Biochemist: The target is subunit 28 of Mediator, the complex that helps regulate transcription by RNA polymerase II. What site are we looking at?

Target sequence: MSDASSSSLHTLLEQLSLELHECLGKIIPDINEEALNQTKKAEYPDKYEEVERIKEKLVENQTHKFLSVAKQLEIEFNKIVFSERQTEEVILKEEIDGLRQTIGQQKEVITKYTLLMKQWTKEFKELEDENKIPI

Starting 76-residue minibinder: RRSRRRSLIRMLNALRTIVTAVVPLIILKARGDDDEDAIEEAAERAEEAADDLEEADPDTSPLVEEVKEFTRAFRR

Structural biologist: A largely helical surface, where the target's Leu13, Leu20, Ile27, Phe66 and Phe77 offer hydrophobic side chains, bordered by polar ones such as His21, Glu74 and Glu88. The binder meets it with its first and third helices. Every structure and binding outcome here comes from computer prediction rather than measurement.

Biochemist: Take the binder's Glu66 to Met. In the third helix, the glutamate lies against the target's Leu20 and His21, hydrogen bonding to the histidine and its backbone.

Structural biologist: This mutant ranks worse than the start, which remains the running best. No reliable bound arrangement emerges. Methionine cannot reproduce the carboxylate's hydrogen bonds, which probably help position this helix.

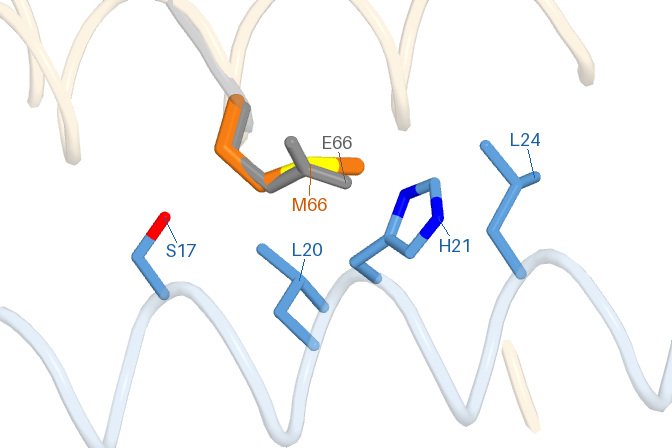
Glu66 to Met near the target's Leu20 and His21, with the old side chain gray, the new one orange and target residues blue. Each close-up shows one of several predicted models, with close polar atoms joined by dashes; the text goes by what most predictions agree on, which may be fewer bonds.

Biochemist: What about Leu8 to Ile? That first-helix leucine rests on the target's Phe77 and Ile80.

Structural biologist: Predicted affinity holds steady. Isoleucine keeps those partners and adds the target's Val81, but the binder's Arg5 leaves Val81 and nears the target's like-charged Arg85. Gain and loss may cancel.

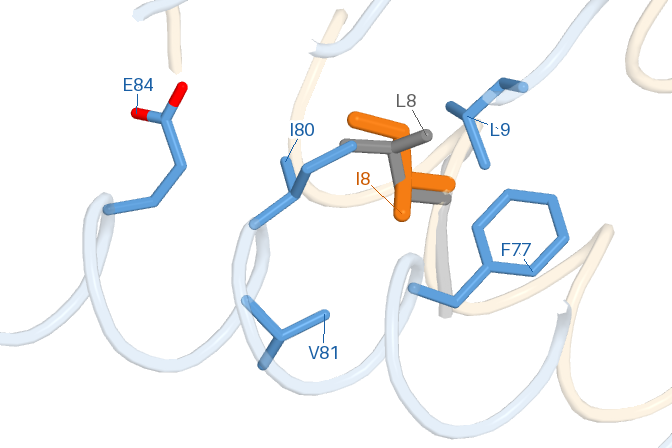
Leu8 to Ile beside the target's Phe77, Ile80 and Val81.

Biochemist: Farther along that helix, Lys29 touches the target's Ile27 and Ile28. And Lys29 to Arg?

Structural biologist: It ranks about the same. Arginine retains only Ile27, and one long, positive side chain seems to serve as well as the other.

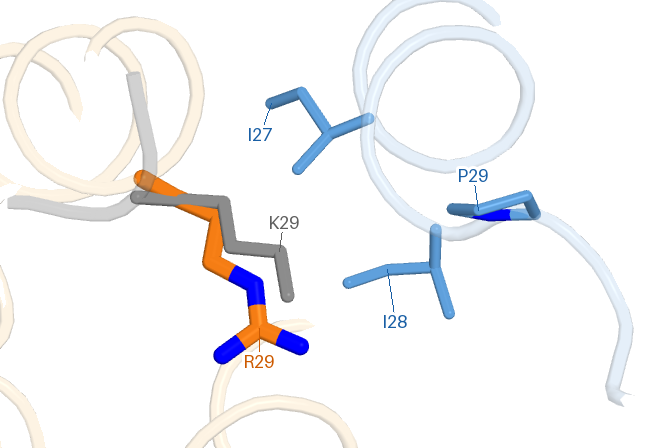
Lys29 to Arg with the target's Ile27 and Ile28.

Biochemist: Consider Leu15 to Val, where the first helix meets the target's Leu13 and Phe77.

Structural biologist: This edit is predicted to boost binding, and the mutant becomes the running best. Valine contacts the target's Leu73 instead. The binder's Arg5 loses its salt bridge to the target's Glu88, and its Leu8 leaves the target's Ile80. Perhaps a shorter hydrophobic side chain lets the helix settle more comfortably.

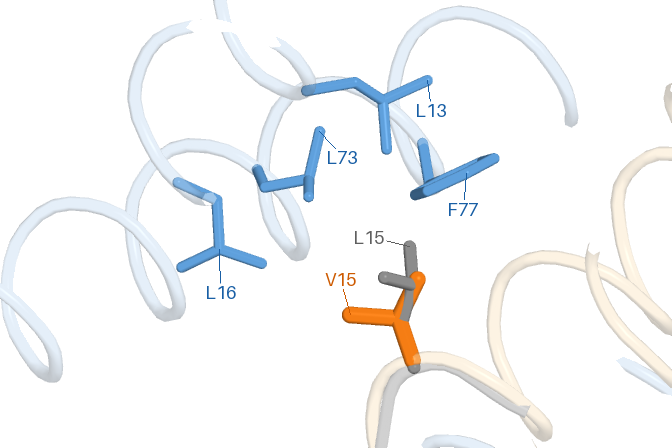
Leu15 to Val near the target's Leu13, Leu73 and Phe77, with the old binder overlaid on the new pose.

Biochemist: Now Arg16 to Thr with Glu66 to Asn. The arginine forms a salt bridge with the target's Glu74 and touches Thr102 and Gln105; the glutamate meets the target's Leu20 and His21.

Structural biologist: Predicted affinity decreases. Threonine hydrogen bonds to the target's Gln106 and asparagine to its Ser17, while the binder's Val15 loses the target's Leu73. Giving up the His21 hydrogen bond may hurt again, but the edits cannot be separated.

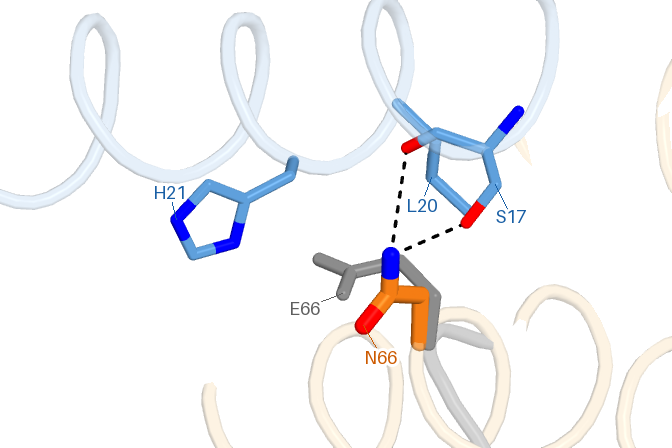
Glu66 to Asn near the target's Ser17, Leu20 and His21.

Biochemist: How does Arg16 to Ser fare alongside Asp57 to Asn? The arginine pairs with the target's Glu74, and the aspartate, in a loop, grazes the target's His10.

Structural biologist: The mutant is predicted to bind more weakly. Neither replacement holds a lasting contact, although the binder's Arg5 regains the target's Glu88 and its Val23 reaches the target's Leu67. Serine's short reach and weak helix-forming tendency could contribute, but neither edit is isolated.

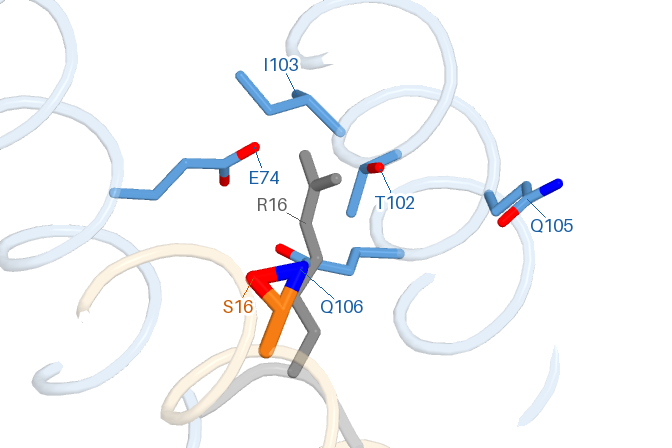
Arg16 to Ser with the target's Glu74, Thr102 and Gln105.

Biochemist: The binder's Asp59, also in a loop, lies against the target's His10. What does Asp59 to Glu do?

Structural biologist: Predicted binding is essentially unchanged. The longer side chain adds a hydrogen bond to His10, possibly worth little where water competes for it.

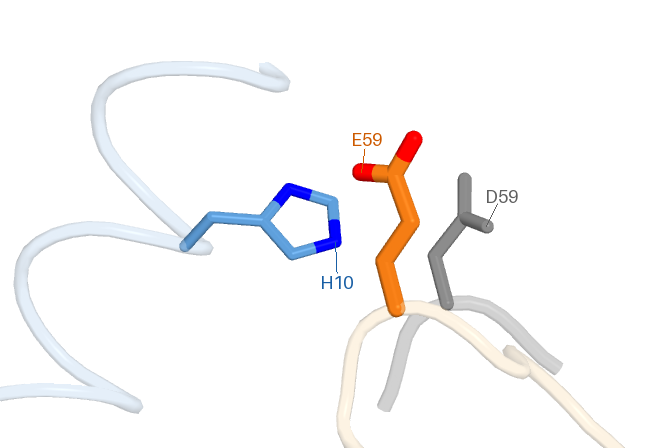
Asp59 to Glu beside the target's His10.

Biochemist: Take Pro24 to Tyr with Asp57 to Asn. The first-helix proline has no stable target partner, and the aspartate only brushes the target's His10.

Structural biologist: This ranks level with the running best. Neither new residue engages steadily, though the binder's Leu8 picks up the target's Ile80, and its Val23 the target's Phe66 and Leu67. Asn57 looks tolerable, which tentatively points to Ser16 in the earlier pairing.

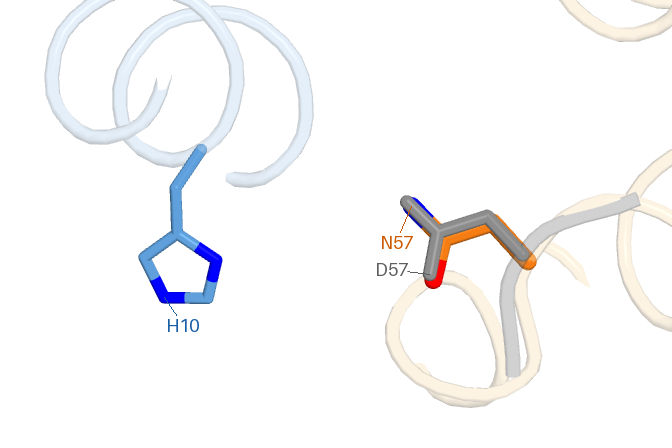
Asp57 to Asn near the target's His10.

Biochemist: And Val15 to Trp with Ala30 to Val? These first-helix residues contact the target's Leu73 and Trp120, respectively.

Structural biologist: Predicted affinity decreases sharply, and the model finds no convincing placement for the binder. Tryptophan may crowd a spot that prefers valine to leucine, although Val30 could share the blame.

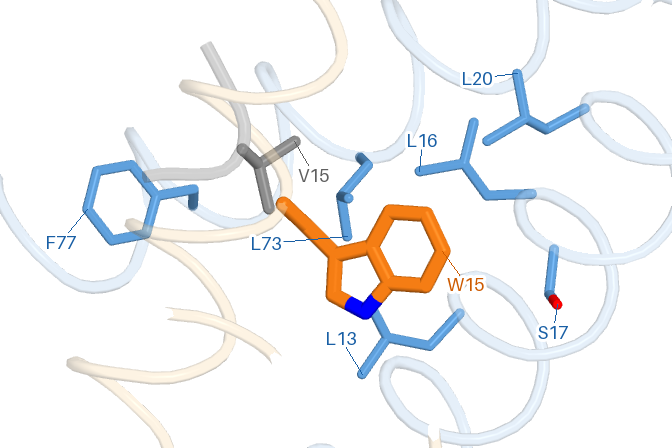
Val15 to Trp among the target's Leu13, Leu73 and Phe77.

Biochemist: What about Arg6 to Ile with Leu63 to Val? The first-helix arginine has no steady partner; the third-helix leucine sits against the target's Leu16 and Ser17.

Structural biologist: The ranking hardly moves. Isoleucine finds no partner either, and valine keeps Ser17 while trading Leu16 for the target's Leu13, apparently an even exchange.

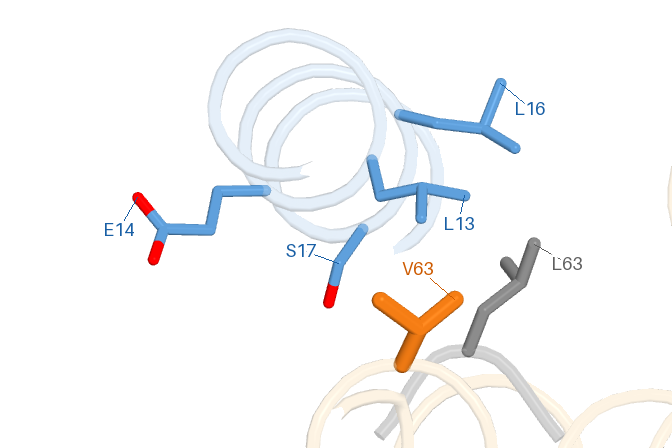
Leu63 to Val with the target's Leu13, Leu16 and Ser17.

Biochemist: In the first helix, consider Arg4 to Phe with Leu12 to Arg. Arg4 currently has no lasting contact, while Leu12 touches the target's Glu74 and Phe77.

Structural biologist: This mutant is predicted to bind more tightly, and both edits join the running best. Phenylalanine leans on the target's Glu84. Arginine keeps the leucine's partners and hydrogen bonds to the target's Asn78, plausibly because it combines a hydrocarbon stem with a polar tip. The binder's Arg5, Leu8 and Val15 also recover the target's Glu88, Ile80 and Phe77, respectively. Neither edit can take sole credit.

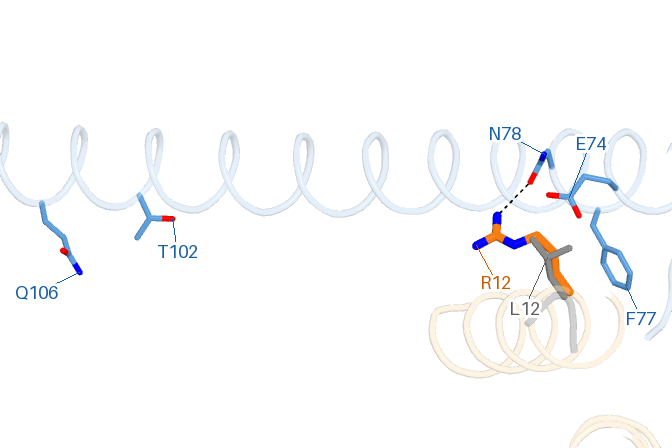
Leu12 to Arg beside the target's Glu74, Phe77 and Asn78.

Biochemist: How about Asp57 to Leu with Phe74 to Tyr? The aspartate skims the target's His10, and the third-helix phenylalanine rests on the target's Ile27.

Structural biologist: Together they are predicted to diminish binding greatly. Leucine has no stable contact, and tyrosine scarcely reaches Ile27. The binder's Val22 loses the target's Leu20, while its Val23 gains the target's Phe66. A hydroxyl may suit this hydrophobic spot poorly, or leucine may disturb the loop; the contacts don't explain so large a drop.

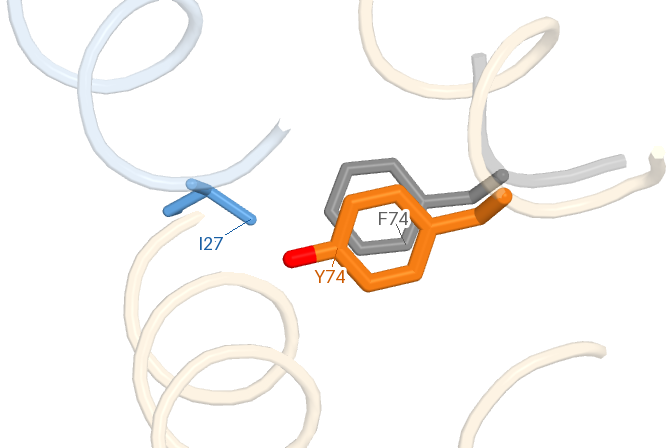
Phe74 to Tyr next to the target's Ile27.

Biochemist: At the binder's N terminus, take Arg1 to Ser with Arg5 to Leu. Arg1 grazes the target's Glu84; Arg5 lies along the target's Glu84 and Arg85 and forms a salt bridge with Glu88.

Structural biologist: Predicted affinity increases, making this the running best. Serine's backbone hydrogen bonds to Glu84. Leucine gives up the salt bridge but adds the target's Val81 and Ile91, and the binder's Ala73 reaches the target's Ile28. Hydrophobic burial and less positive charge beside Arg85 may both help, though the edits come as a pair.

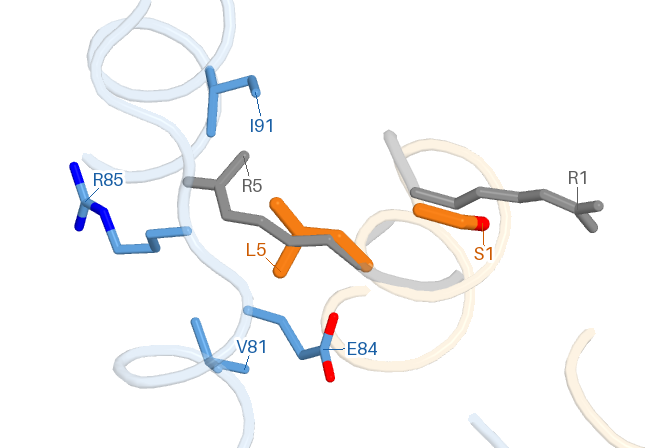
Arg5 to Leu and Arg1 to Ser near the target's Val81, Glu84, Arg85 and Ile91, with the old binder overlaid on the new pose.

Biochemist: What if Lys29 to Arg and Asp59 to Glu come together? The old residues touch the target's Ile27 and His10, respectively.

Structural biologist: Predicted binding stays about level, as with each alone. Arginine keeps Ile27 and glutamate again hydrogen bonds to His10, so both positions seem to accept similar chemistry.

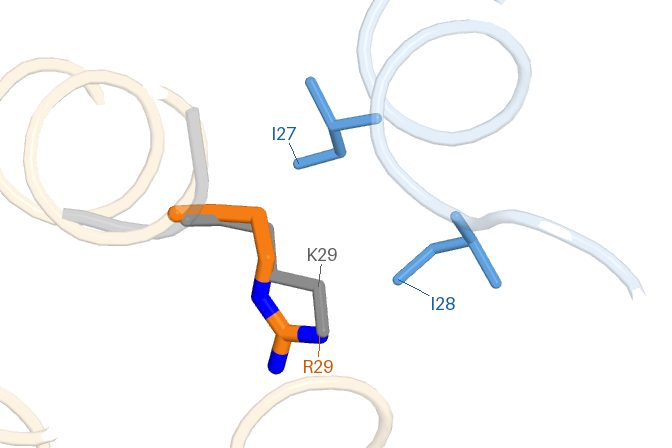
Lys29 to Arg near the target's Ile27 and Ile28.

Biochemist: And Asn13 to Ser with Arg31 to Tyr, both in the first helix? The asparagine brushes the target's Thr102; the arginine lies on its Trp120.

Structural biologist: The mutant ranks much like the running best. Serine has no steady partner, tyrosine moves to the target's Glu56, and the binder's Ala73 leaves the target's Ile28. The Trp120 contact appears replaceable.

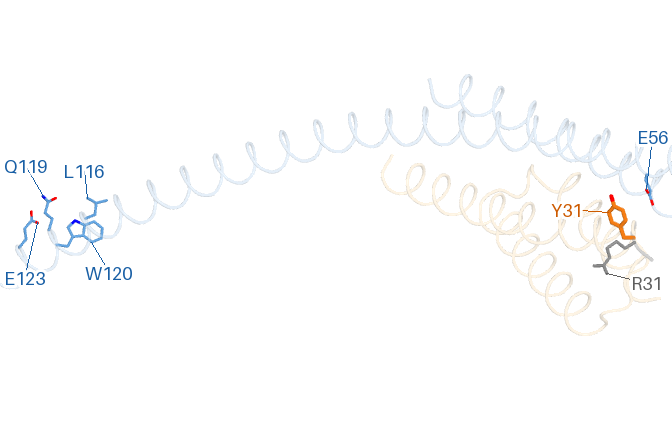
Arg31 to Tyr with the target's Glu56 and Trp120.

Biochemist: Now Phe4 to Tyr with Arg31 to Ile, where the old residues meet the target's Glu84 and Trp120, respectively.

Structural biologist: There is no real change in predicted affinity. Tyrosine stays on Glu84, suggesting either ring fits, and isoleucine loses Trp120 at no evident cost.

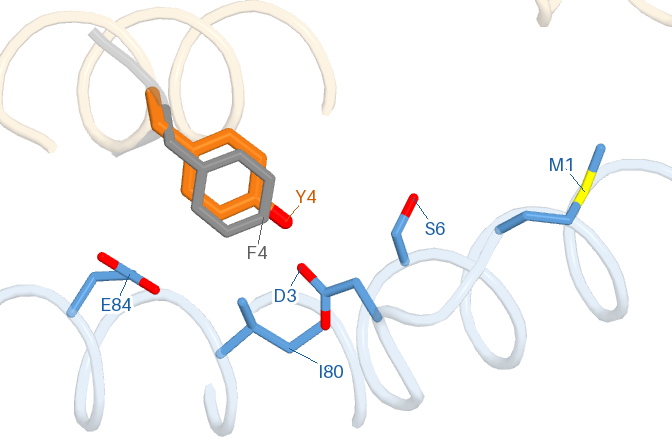
Phe4 to Tyr near the target's Ile80 and Glu84.

Biochemist: Consider Arg16 to Thr with Thr20 to Met. The arginine still pairs with the target's Glu74, and the first-helix threonine just reaches the target's Val109.

Structural biologist: This one is predicted to bind about as tightly. Neither replacement makes a lasting contact, so the salt bridge looks dispensable here. That casts suspicion on Asn66 in the earlier Thr16 mutant, although the surrounding sequence has since changed.

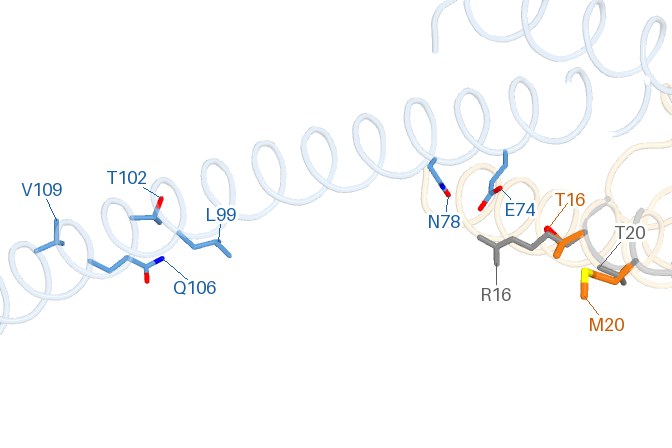
Arg16 to Thr and Thr20 to Met with the target's Glu74, Thr102 and Val109.

Biochemist: What about Leu5 to Tyr with Arg31 to Tyr? The leucine nestles among the target's Val81, Glu84, Arg85 and Ile91, and the arginine touches its Trp120.

Structural biologist: Predicted affinity is similar. Tyr5 keeps Val81 and Arg85, and Tyr31 again meets the target's Glu56. Position 5 seems to accept different bulky, uncharged side chains.

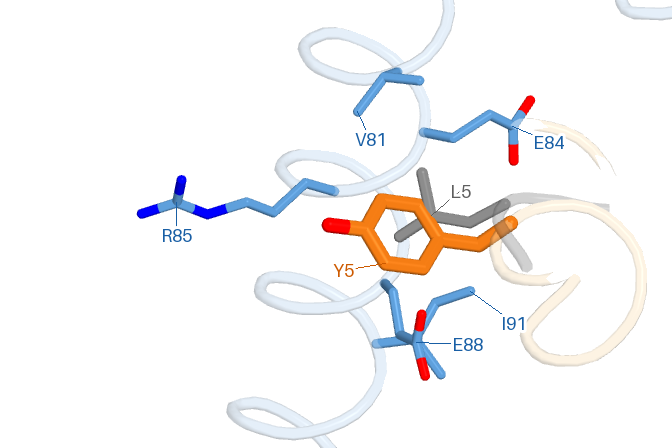
Leu5 to Tyr among the target's Val81, Arg85 and Ile91.

Biochemist: And Leu63 to Gln, where the third helix meets the target's Leu16 and Ser17?

Structural biologist: It ranks neither better nor worse. Glutamine touches the target's Leu13, Glu14 and Ser17, while the binder's Glu66, Glu69 and Ala73 lose the target's Leu20, Leu24 and Ile28, respectively. Position 63 may be exposed enough to tolerate a polar group.

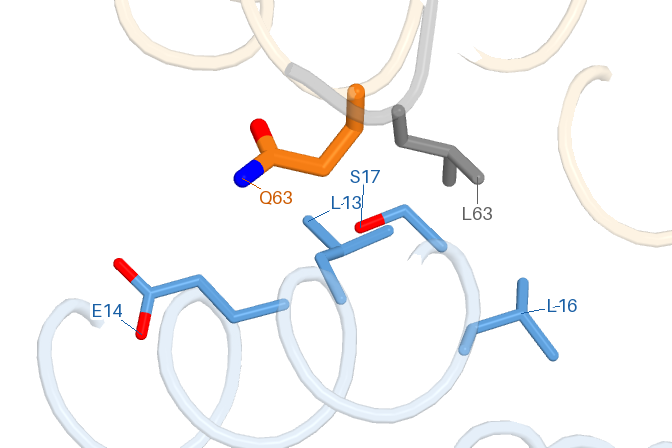
Leu63 to Gln beside the target's Leu13, Glu14 and Ser17.

Biochemist: Which design comes out best overall?

Structural biologist: The one carrying Arg1 to Ser, Arg4 to Phe, Arg5 to Leu, Leu12 to Arg and Leu15 to Val. It ranks far better than the start, with a confidently predicted interface.

Its sequence: SRSFLRSLIRMRNAVRTIVTAVVPLIILKARGDDDEDAIEEAAERAEEAADDLEEADPDTSPLVEEVKEFTRAFRR

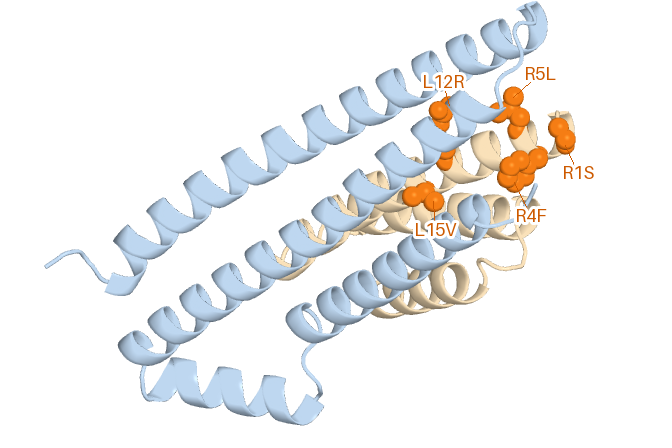
The final complex, with the target pale blue, the binder pale orange and side chains that differ from the start as orange spheres.

Biochemist: So what does this target want from a binder?

Structural biologist: The predictions favor a hydrophobic first-helix face. The binder's Leu8, Met11 and Val15 gather around the target's Phe77, with a compact side chain preferred at 15, and its Val19 and Val22 cover the target's Phe66. They also favor two pairs: an aromatic at 4 with an arginine at 12 reaching the target's Asn78, and serine at 1 with a bulky, uncharged residue at 5 against the target's Val81.

On the third helix, they favor keeping Glu66 for its hydrogen bond to the target's His21. The binder's Phe70, never edited, and Phe74 cover the hydrophobic stretch around the target's Ile27. Binder positions 29, 31, 59 and 63 look forgiving.

The predictions argue against methionine at 66 and, less certainly because they come with other edits, asparagine at 66, tryptophan at 15, valine at 30, serine at 16, leucine at 57 and tyrosine at 74.